The target is the preprotein translocase subunit SecB from Streptococcus: MDKPVISLEKYEVDKINFSRTLTNEDKENGEAFDVSFSGGLTEDEKNGKVTISVTCIDKETFRKATVTVSGYFLINDTENIKEFLIVNGSAIIFPYVRSILSMVTSFDSETALLIPTVNILDIMKDKSEPK

The starting binder is a nanobody (VHH): QVQLVESGGGSVQAGGSLRLSCAASGYPLRNALIGWFRQAPGKEREGVAALWGGSGVTYYADSVKGRFTVSLDNAKNTVYLQMNSLKPEDTALYYCAAFVPDLDDFVEVKFTKYWGQGTQVTVSA

Modelled complex:
């Protein structure tokens, strides 16, 4: 019986923040979607953590939302585990982040801020030009 | 050093099919987020398909959903884009990209983006 390289043990919503106040930096330099990734790994490399934080800024309605989710993983393979954990752990928890962001921005009378079907495709579109 | 080499482009008539390949060396694609992008003349580059290497989770732009399929052959370290029911609007230079985690700071992970040279796809009416 084959074990998956990583398996999700639990996830936690670390932060939900919604504001209708934008800083000058947000107005001038804020991205519509900004995503950050963080990893953690125990010394024996048997337990891992992936944290994704997404910030969405809508300059038209002066809304800013941040959602942060952490996933906790059991690890069954140690080769290149940090790279594997970040990429594949993120794939597992990103849908939760997307869903929560959509829900959080749908509570008032404004149109919800959605990360569309282009979750990771939107992120890739915002990357630097080809070399 | 990570290198990506696309192949499989060419000219076809509308309704035809092509399969693009992107062979990677220097890094296992199962540990990357892989994307296919395209750029038509006079337009900005757009993402077409994405694949999380280890999990196999895929995403597609609405304009190609149902017609294009991305896949990874882990043994050959090669990602494919199968393009069916091609339309003149699909004419573009197609690029593959690999987003590789930069582990200098595991607590704040950034990705290094590697691009292929591009392969031309031309679809005539």
């Amino acid at each position: 019986m084959d074990k998956p390289v990583i398996s999700l043990e639990k996830y936690e919503v670390d932060k939900i923040n919604f504001s209708r106040t934008l800083t000058n930096e947000d107005k001038e330099n804020g991205e519509a979607f900004d995503v950050s990734f963080s990893g953690g790994l125990t010394e024996d490399e048997k337990n891992g953590k992936v944290t994704i934080s997404v910030t969405c800024i809508d300059k038209e309605t002066f809304r800013k939302a941040t959602v942060t989710v952490s996933g906790y993983f059991l690890i069954n393979d140690t080769e290149n585990i940090k790279e594997f954990l970040i990429v594949n752990g993120s794939a597992i928890i990103f849908p939760y982040v997307r869903s929560i962001l959509s829900m959080v921005t749908s509570f008032d009378s404004e149109t919800a801020l959605l990360i569309p079907t282009v979750n990771i495709l939107d992120i890739m579109k915002d990357k630097s030009e080809p070399k | 050093q990570v290198q990506l080499v696309e192949s499989g482009g060419g000219s076809v008539q509308a309704g035809g099919s092509l399969r693009l390949s992107c062979a990677a060396s220097g890094y296992p694609l199962r540990n990357a987020l892989i994307g296919w992008f395209r750029q038509a003349p006079g337009k900005e580059r757009e993402g077409v398909a994405a694949l999380w290497g280890g999990s196999g989770v895929t995403y597609y732009a609405d304009s190609v959903k149902g017609r294009f399929t991305v896949s990874l052959d882990n043994a050959k370290n090669t990602v494919y884009l199968q393009m069916n029911s091609l339309k003149p609007e699909d004419t573009a230079l197609y690029y593959c990209a690999a987003f590789v985690p930069d582990l200098d700071d595991f607590v704040e992970v950034k990705f290094t983006k590697y691009w292929g040279q591009g392969t031309q796809v031309t679809v005539s009416a």

The site centers on a helical stretch of SecB from Lys82 to Pro95, together with a strand around Phe37 to Gly40 and a mostly looped segment from Thr117 onward. The nanobody's CDR1 and CDR2 lie against the helical stretch, while CDR3 also pairs with the strand through backbone hydrogen bonds. Numbering is sequential along each chain and follows no antibody scheme.

Every structure and every effect on binding described here comes from computation, not experiment. Each trial makes its swaps in the best design so far, called the reference.

Trial 1. For Trp52Glu and Tyr59Asn, both in CDR2, predicted binding is far lower. In the reference, Trp52 rests on the target's Val87, Ser90, Ala91 and Ile120, and Tyr59 also meets Ile120. The variant cannot be placed reliably on the target, so its contacts are unknown. Covering a mostly nonpolar patch with a charge and an amide in place of aromatic rings is probably costly. Neither swap is kept.

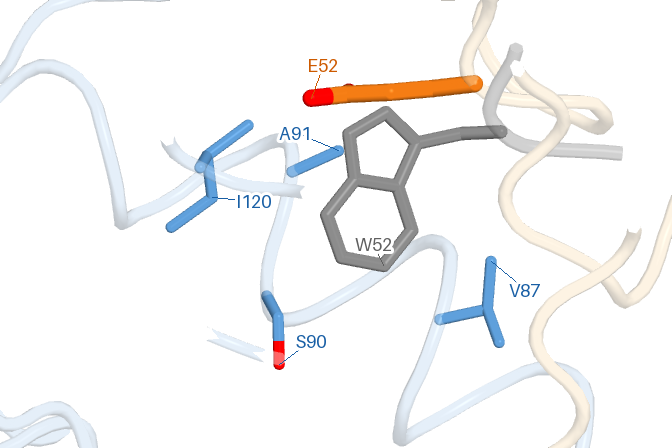
Trp52Glu is shown with target Val87, Ser90, Ala91 and Ile120, with the old side chain gray, the new one orange and the target's residues blue. Throughout, dashed lines are the polar contacts of just the one model drawn; the description keeps to bonds found in a majority of the models.

Trial 2. With Phe99Leu and Lys113Arg in CDR3, predicted binding improves. Leu99 retains the phenylalanine's contact with target Met124 and adds Leu121. Where Lys113 only grazes the target, Arg113 hydrogen-bonds to the backbone of its Leu121 and Met124 and forms a salt bridge with its Asp126. Both swaps plausibly tighten the hold on this segment, though their contributions cannot be separated. The pair enters the reference.

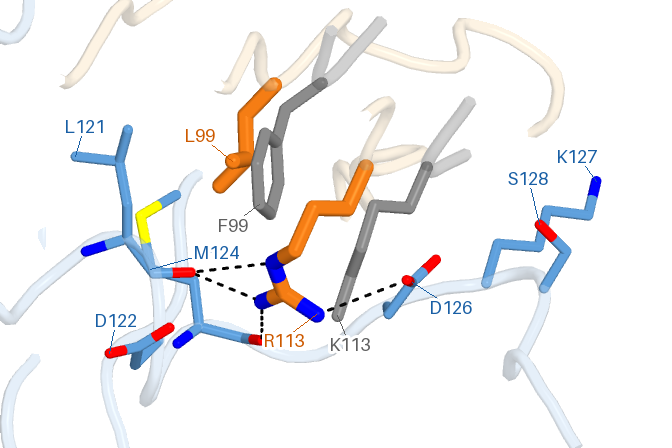
Lys113Arg and Phe99Leu are shown with target Leu121, Met124 and Asp126.

Trial 3. The swaps are Tyr27Glu and Gly35Ala in CDR1, and the predicted direction for binding is downward. Tyr27 brushes target Glu83, whereas Glu27 finds no lasting partner. The methyl group of Ala35 turns a marginal contact with target Leu121 into real packing. These contacts do not explain the decline, although repulsion between Glu27 and target Glu83 is one possibility. The reference stands.

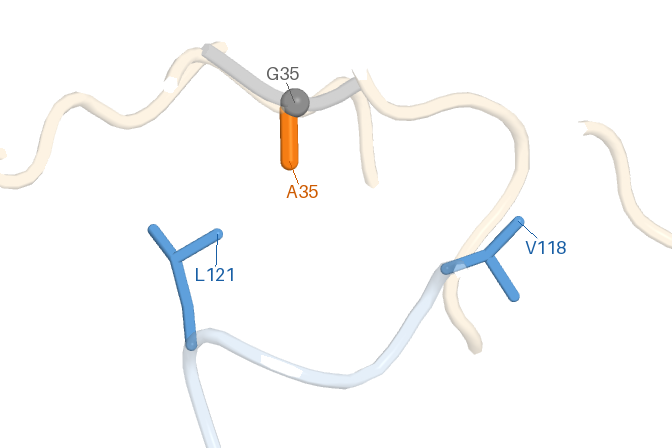
Gly35Ala is shown with target Val118 and Leu121.

Trial 4. Computed against the reference, Gly53Pro and Tyr59Gly in CDR2 are negative for binding. Position 53 skims target Val87 and Asn88 either way. Tyr59, however, now lies against target Phe94 and Thr117, and glycine gives up that packing. The missing ring is a likely cause, though proline may also strain the loop. Both swaps are dropped.

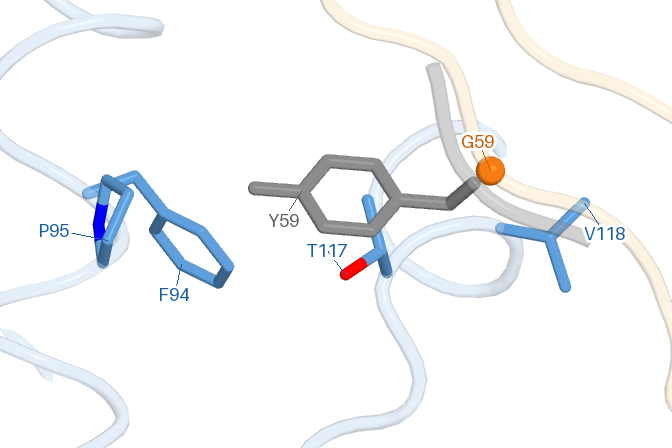
Tyr59Gly is shown with target Phe94, Pro95, Thr117 and Val118.

Trial 5. For Asn31Tyr in CDR1 and Ser55Thr in CDR2, modelled binding is much lower. Tyr31 keeps the contacts with target Glu83 and Phe84 and extends to Asn80, while Thr55 engages target Asn88 just as serine does. Nothing at either position accounts for so large a drop. Elsewhere, the backbones of binder Arg30 and Gly47 lose their hydrogen bonds to target Asn88 and Asn119, respectively, suggesting that the added bulk shifts the fit. The reference is unchanged.

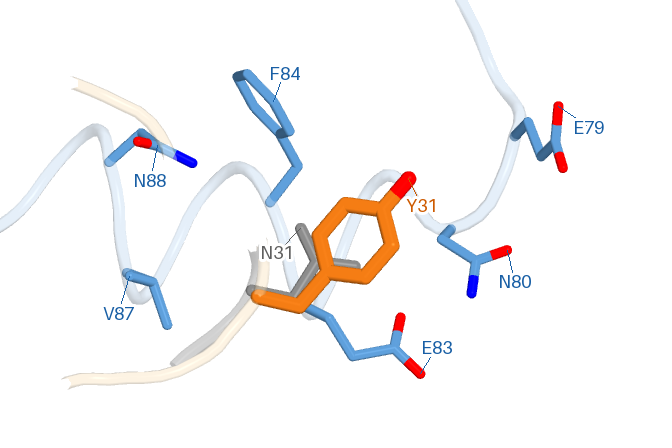
Asn31Tyr is shown with target Asn80, Glu83, Phe84 and Asn88.

Trial 6. With Leu33Ile in CDR1 and Ala50Leu in CDR2, binding is predicted to improve. Position 33 trades target Val87 and Leu121 for Met124. Ala50 hardly reaches the target, but the longer Leu50 settles against its Val118 and Ile120, plausibly filling a nonpolar gap. Binder Phe111 also gains a main-chain hydrogen bond with target Lys125, so the benefit may be spread across the interface. Both swaps are carried forward.

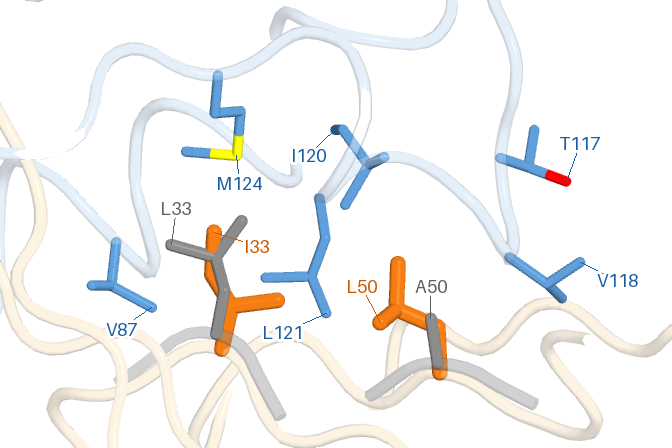
Leu33Ile and Ala50Leu are shown with target Val87, Val118, Ile120, Leu121 and Met124.

Trial 7. Ser55Phe in CDR2 and Lys110Tyr in CDR3 move predicted binding upward. Ser55 contacts only Asn88 of the target. Phe55 gives up a backbone hydrogen bond there but spreads across Ile6, Phe84, Asn88 and Ile92, a largely hydrophobic surface suited to a ring. Lys110 touches target Lys127 and bonds to the backbone of Glu129, whereas Tyr110 lies along Lys125, Asp126 and Lys127. Removing a positive charge beside those lysines may help. Binder Trp52 also gains hydrogen bonds to target Ser90 and the backbone of Val87. This design becomes the reference.

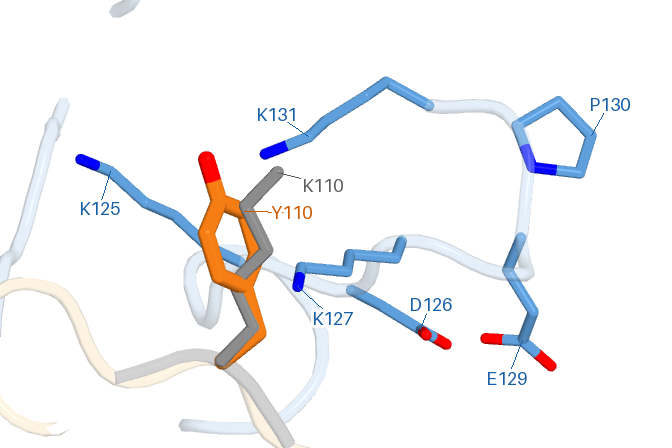
Lys110Tyr is shown with target Lys125, Asp126, Lys127 and Glu129.

Trial 8. Against the reference, Leu50Trp and Trp52Leu in CDR2 give a computed outcome that is strongly negative for binding. Trp50 keeps target Ile120 and exchanges Val118 for Thr117. Trp52 spans target Phe37, Val87, Ser90, Ala91 and Phe94, but Leu52 reaches only Ala91, and its side chain cannot form hydrogen bonds. A tryptophan nearby apparently cannot stand in for the one at 52. The swaps are discarded.

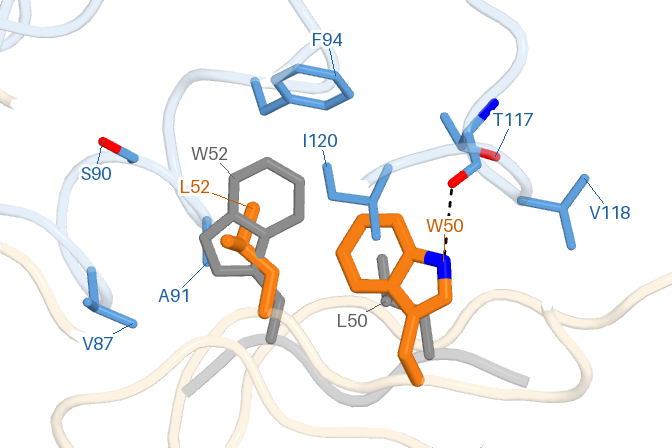
Trp52Leu and Leu50Trp are shown with target Val87, Ser90, Ala91, Phe94, Thr117 and Ile120.

Trial 9. For Phe106Tyr and Tyr110Gln in CDR3, predicted binding is about steady. Tyr106 preserves the main-chain pairing with target Gly39 and the packing against Gly39, Gly40, Lys82 and Ile86, and it adds a hydrogen bond to the Lys82 backbone. Gln110 keeps only target Lys127 among the tyrosine's partners. A small gain may offset a small loss, or neither may matter much. The reference stays.

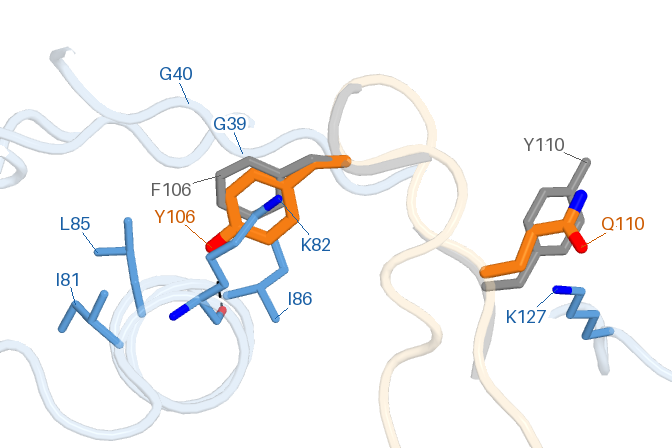
Phe106Tyr and Tyr110Gln are shown with target Gly39, Gly40, Lys82, Ile86 and Lys127.

Trial 10. With Asp104Glu and Tyr110Phe in CDR3, modelled binding holds roughly steady. The longer Glu104 forms a salt bridge with target Lys127, which aspartate scarcely reaches. Phe110 covers the same target residues as tyrosine, so the hydroxyl seems dispensable. The salt bridge brings no evident benefit, perhaps because pairing charges costs them favorable contact with water. Neither swap is adopted.

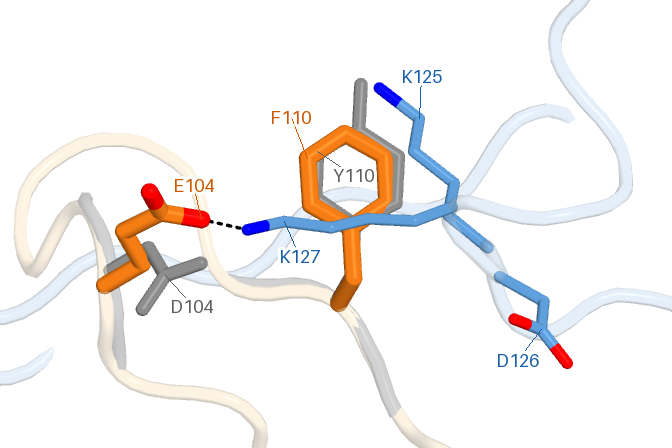
Tyr110Phe and Asp104Glu are shown with target Lys125, Asp126 and Lys127.

Trial 11. The swaps are Phe55Val in CDR2 and Phe106Tyr in CDR3, and predicted binding shows no clear direction. Val55 lets go of target Ile6, Phe84 and Ile92 but restores the backbone hydrogen bond to Asn88. Tyr106 again bonds to the backbone of target Lys82. The ring at 55 thus appears replaceable, at least alongside Tyr106, with hydrogen bonds possibly making up for lost packing. The reference is retained.

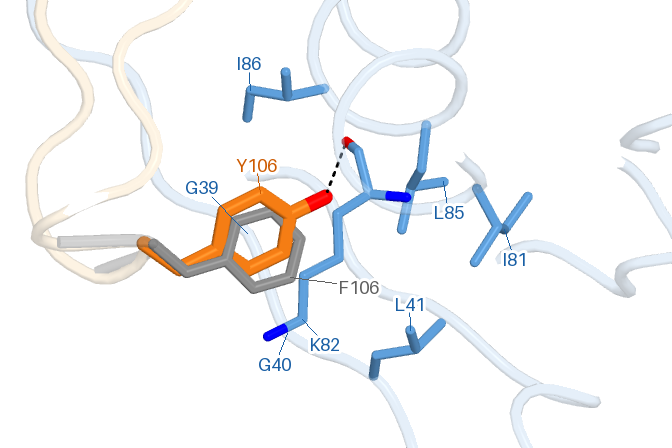
Phe106Tyr is shown with target Gly39, Gly40, Lys82 and Ile86.

Trial 12. Computed against the reference, Pro101Lys and Phe106Tyr in CDR3 are sharply negative for binding. Pro101 sits on target Glu83 and Val87, while Lys101 meets Glu83 and Ile86, and neighboring binder Leu103 loses its contact with Glu83. Tyr106 behaves much as before. Because trials 9 and 11 tolerate that tyrosine, suspicion falls on the lysine, which removes proline's rigidity and brings a charge to a partly nonpolar helix face. The pair is dropped.

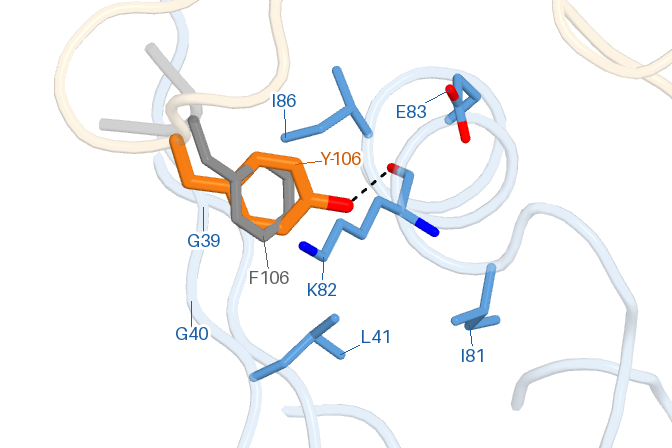
Phe106Tyr is shown with target Gly39, Gly40, Leu41, Lys82, Glu83 and Ile86.

Trial 13. For Tyr27Gln in CDR1 and Arg113Lys in CDR3, expected binding is about level. Position 27 remains at the fringe, near target Glu83. Lys113 packs less than arginine, but it keeps the hydrogen bonds to the backbone of target Leu121 and Met124 and forms its salt bridge with Glu129 instead of Asp126. In this setting either long, positive side chain seems to serve, which cautions against crediting arginine alone for trial 2. The reference stands.

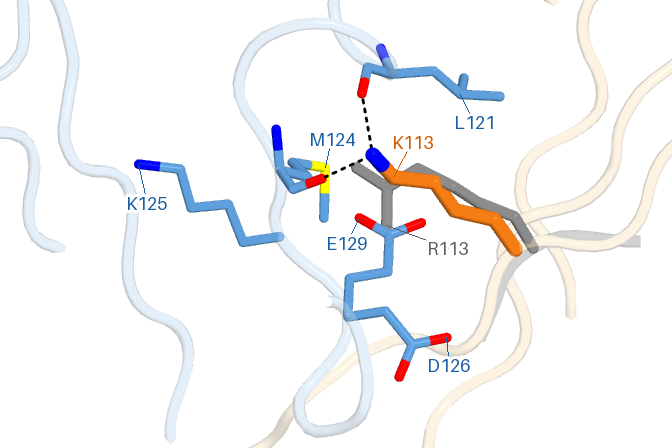
Arg113Lys is shown with target Leu121, Met124, Asp126 and Glu129.

Trial 14. With Pro101Lys and Phe111Val in CDR3, predicted binding weakens greatly. Lys101 leaves target Glu83 and lies among the target's nonpolar Phe37, Ile86 and Val87. Phe111 reaches target Phe37, Ile86 and Met124, but the smaller valine holds only Met124, and its main-chain pairing moves from Lys125 to Lys127. Both a poorly placed charge and lost aromatic packing could contribute. Neither swap is kept.

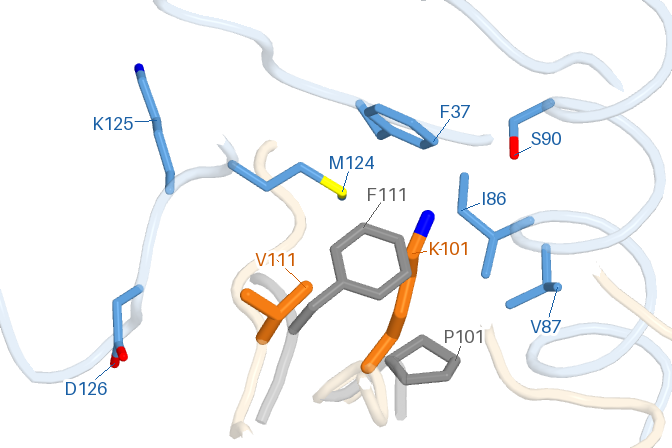
Phe111Val and Pro101Lys are shown with target Phe37, Ile86, Val87, Met124 and Lys125.

Trial 15. Asn31Thr in CDR1 and Tyr110Phe in CDR3 move predicted binding neither clearly up nor down. Thr31 rests on target Glu83 and Phe84 as asparagine does, and Phe110 again matches the tyrosine's contacts. Side chains of similar size appear to do the same work here, and the reference is unchanged.

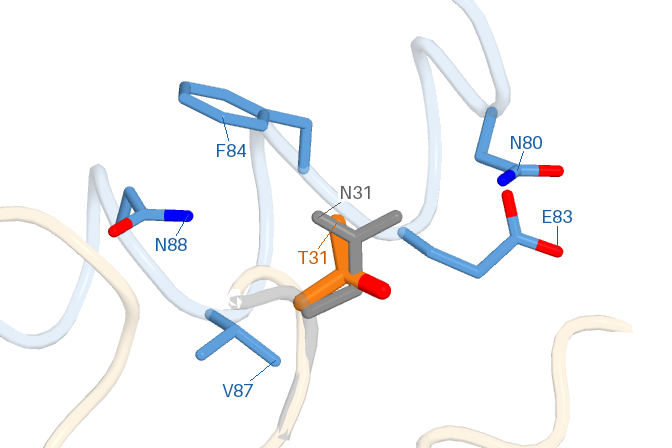
Asn31Thr is shown with target Asn80, Glu83 and Phe84.

Trial 16. Against the reference, Phe111Asn and Arg113Asn in CDR3 are computed to be heavily negative for binding. Asn111 loses both the ring's hydrophobic packing and the main-chain bond with target Lys125, and merely grazes Lys127. Asn113 makes no stable contact, giving up target Leu121, Met124 and Asp126. A short, neutral amide seems unable to supply the nonpolar surface of one residue or the reach and charge of the other. Both swaps are discarded.

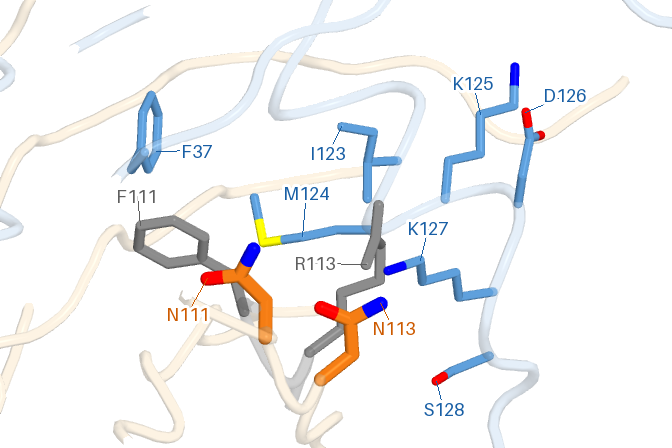
Arg113Asn and Phe111Asn are shown with target Phe37, Met124, Lys125, Asp126 and Lys127.

The best design overall is the reference from trial 7, which carries Leu33Ile, Ala50Leu, Ser55Phe, Phe99Leu, Lys110Tyr and Lys113Arg. It is predicted to bind far better than the starting nanobody, and its interface is modelled with confidence.

Its sequence is: QVQLVESGGGSVQAGGSLRLSCAASGYPLRNAIIGWFRQAPGKEREGVALLWGGFGVTYYADSVKGRFTVSLDNAKNTVYLQMNSLKPEDTALYYCAALVPDLDDFVEVYFTRYWGQGTQVTVSA

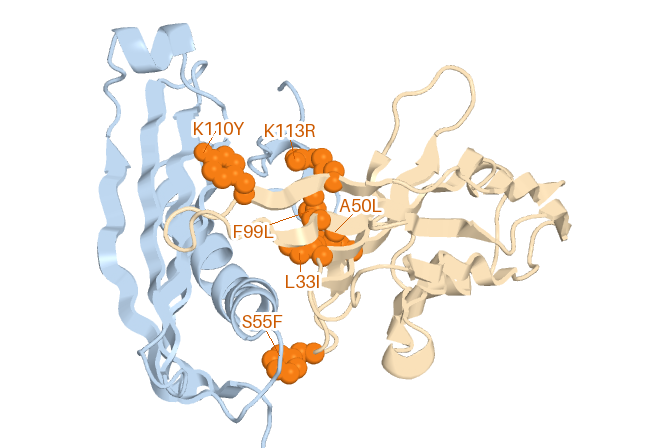
The whole final complex is shown with the target pale blue, the binder pale orange and the side chains that differ from the start as orange spheres.

The predictions favor a binder that covers SecB's nonpolar helical surface while holding the neighboring strand and loop, although the paired swaps make each residue's role an inference. In CDR2 they favor tryptophan at 52 for broad packing and hydrogen bonds, an aromatic ring at 59, and leucine at 50, accompanied by Ile33 in CDR1. In CDR3 they favor Leu99, a rigid Pro101, phenylalanine or tyrosine at 106, phenylalanine at 111 and a long, positive side chain at 113, with the backbones of 106 and 109 paired to the target's strand.

There is more latitude at binder position 55, where phenylalanine or valine can serve, and at 110, where tyrosine, phenylalanine and glutamine fare similarly, though valine and glutamine appear only alongside Tyr106. Position 31 accommodates compact asparagine or threonine. The predictions argue against shrinking the aromatic residues at 52, 59 and 111, placing lysine at 101 or asparagine at 113, and pairing Tyr31 with Thr55 or Glu27 with Ala35.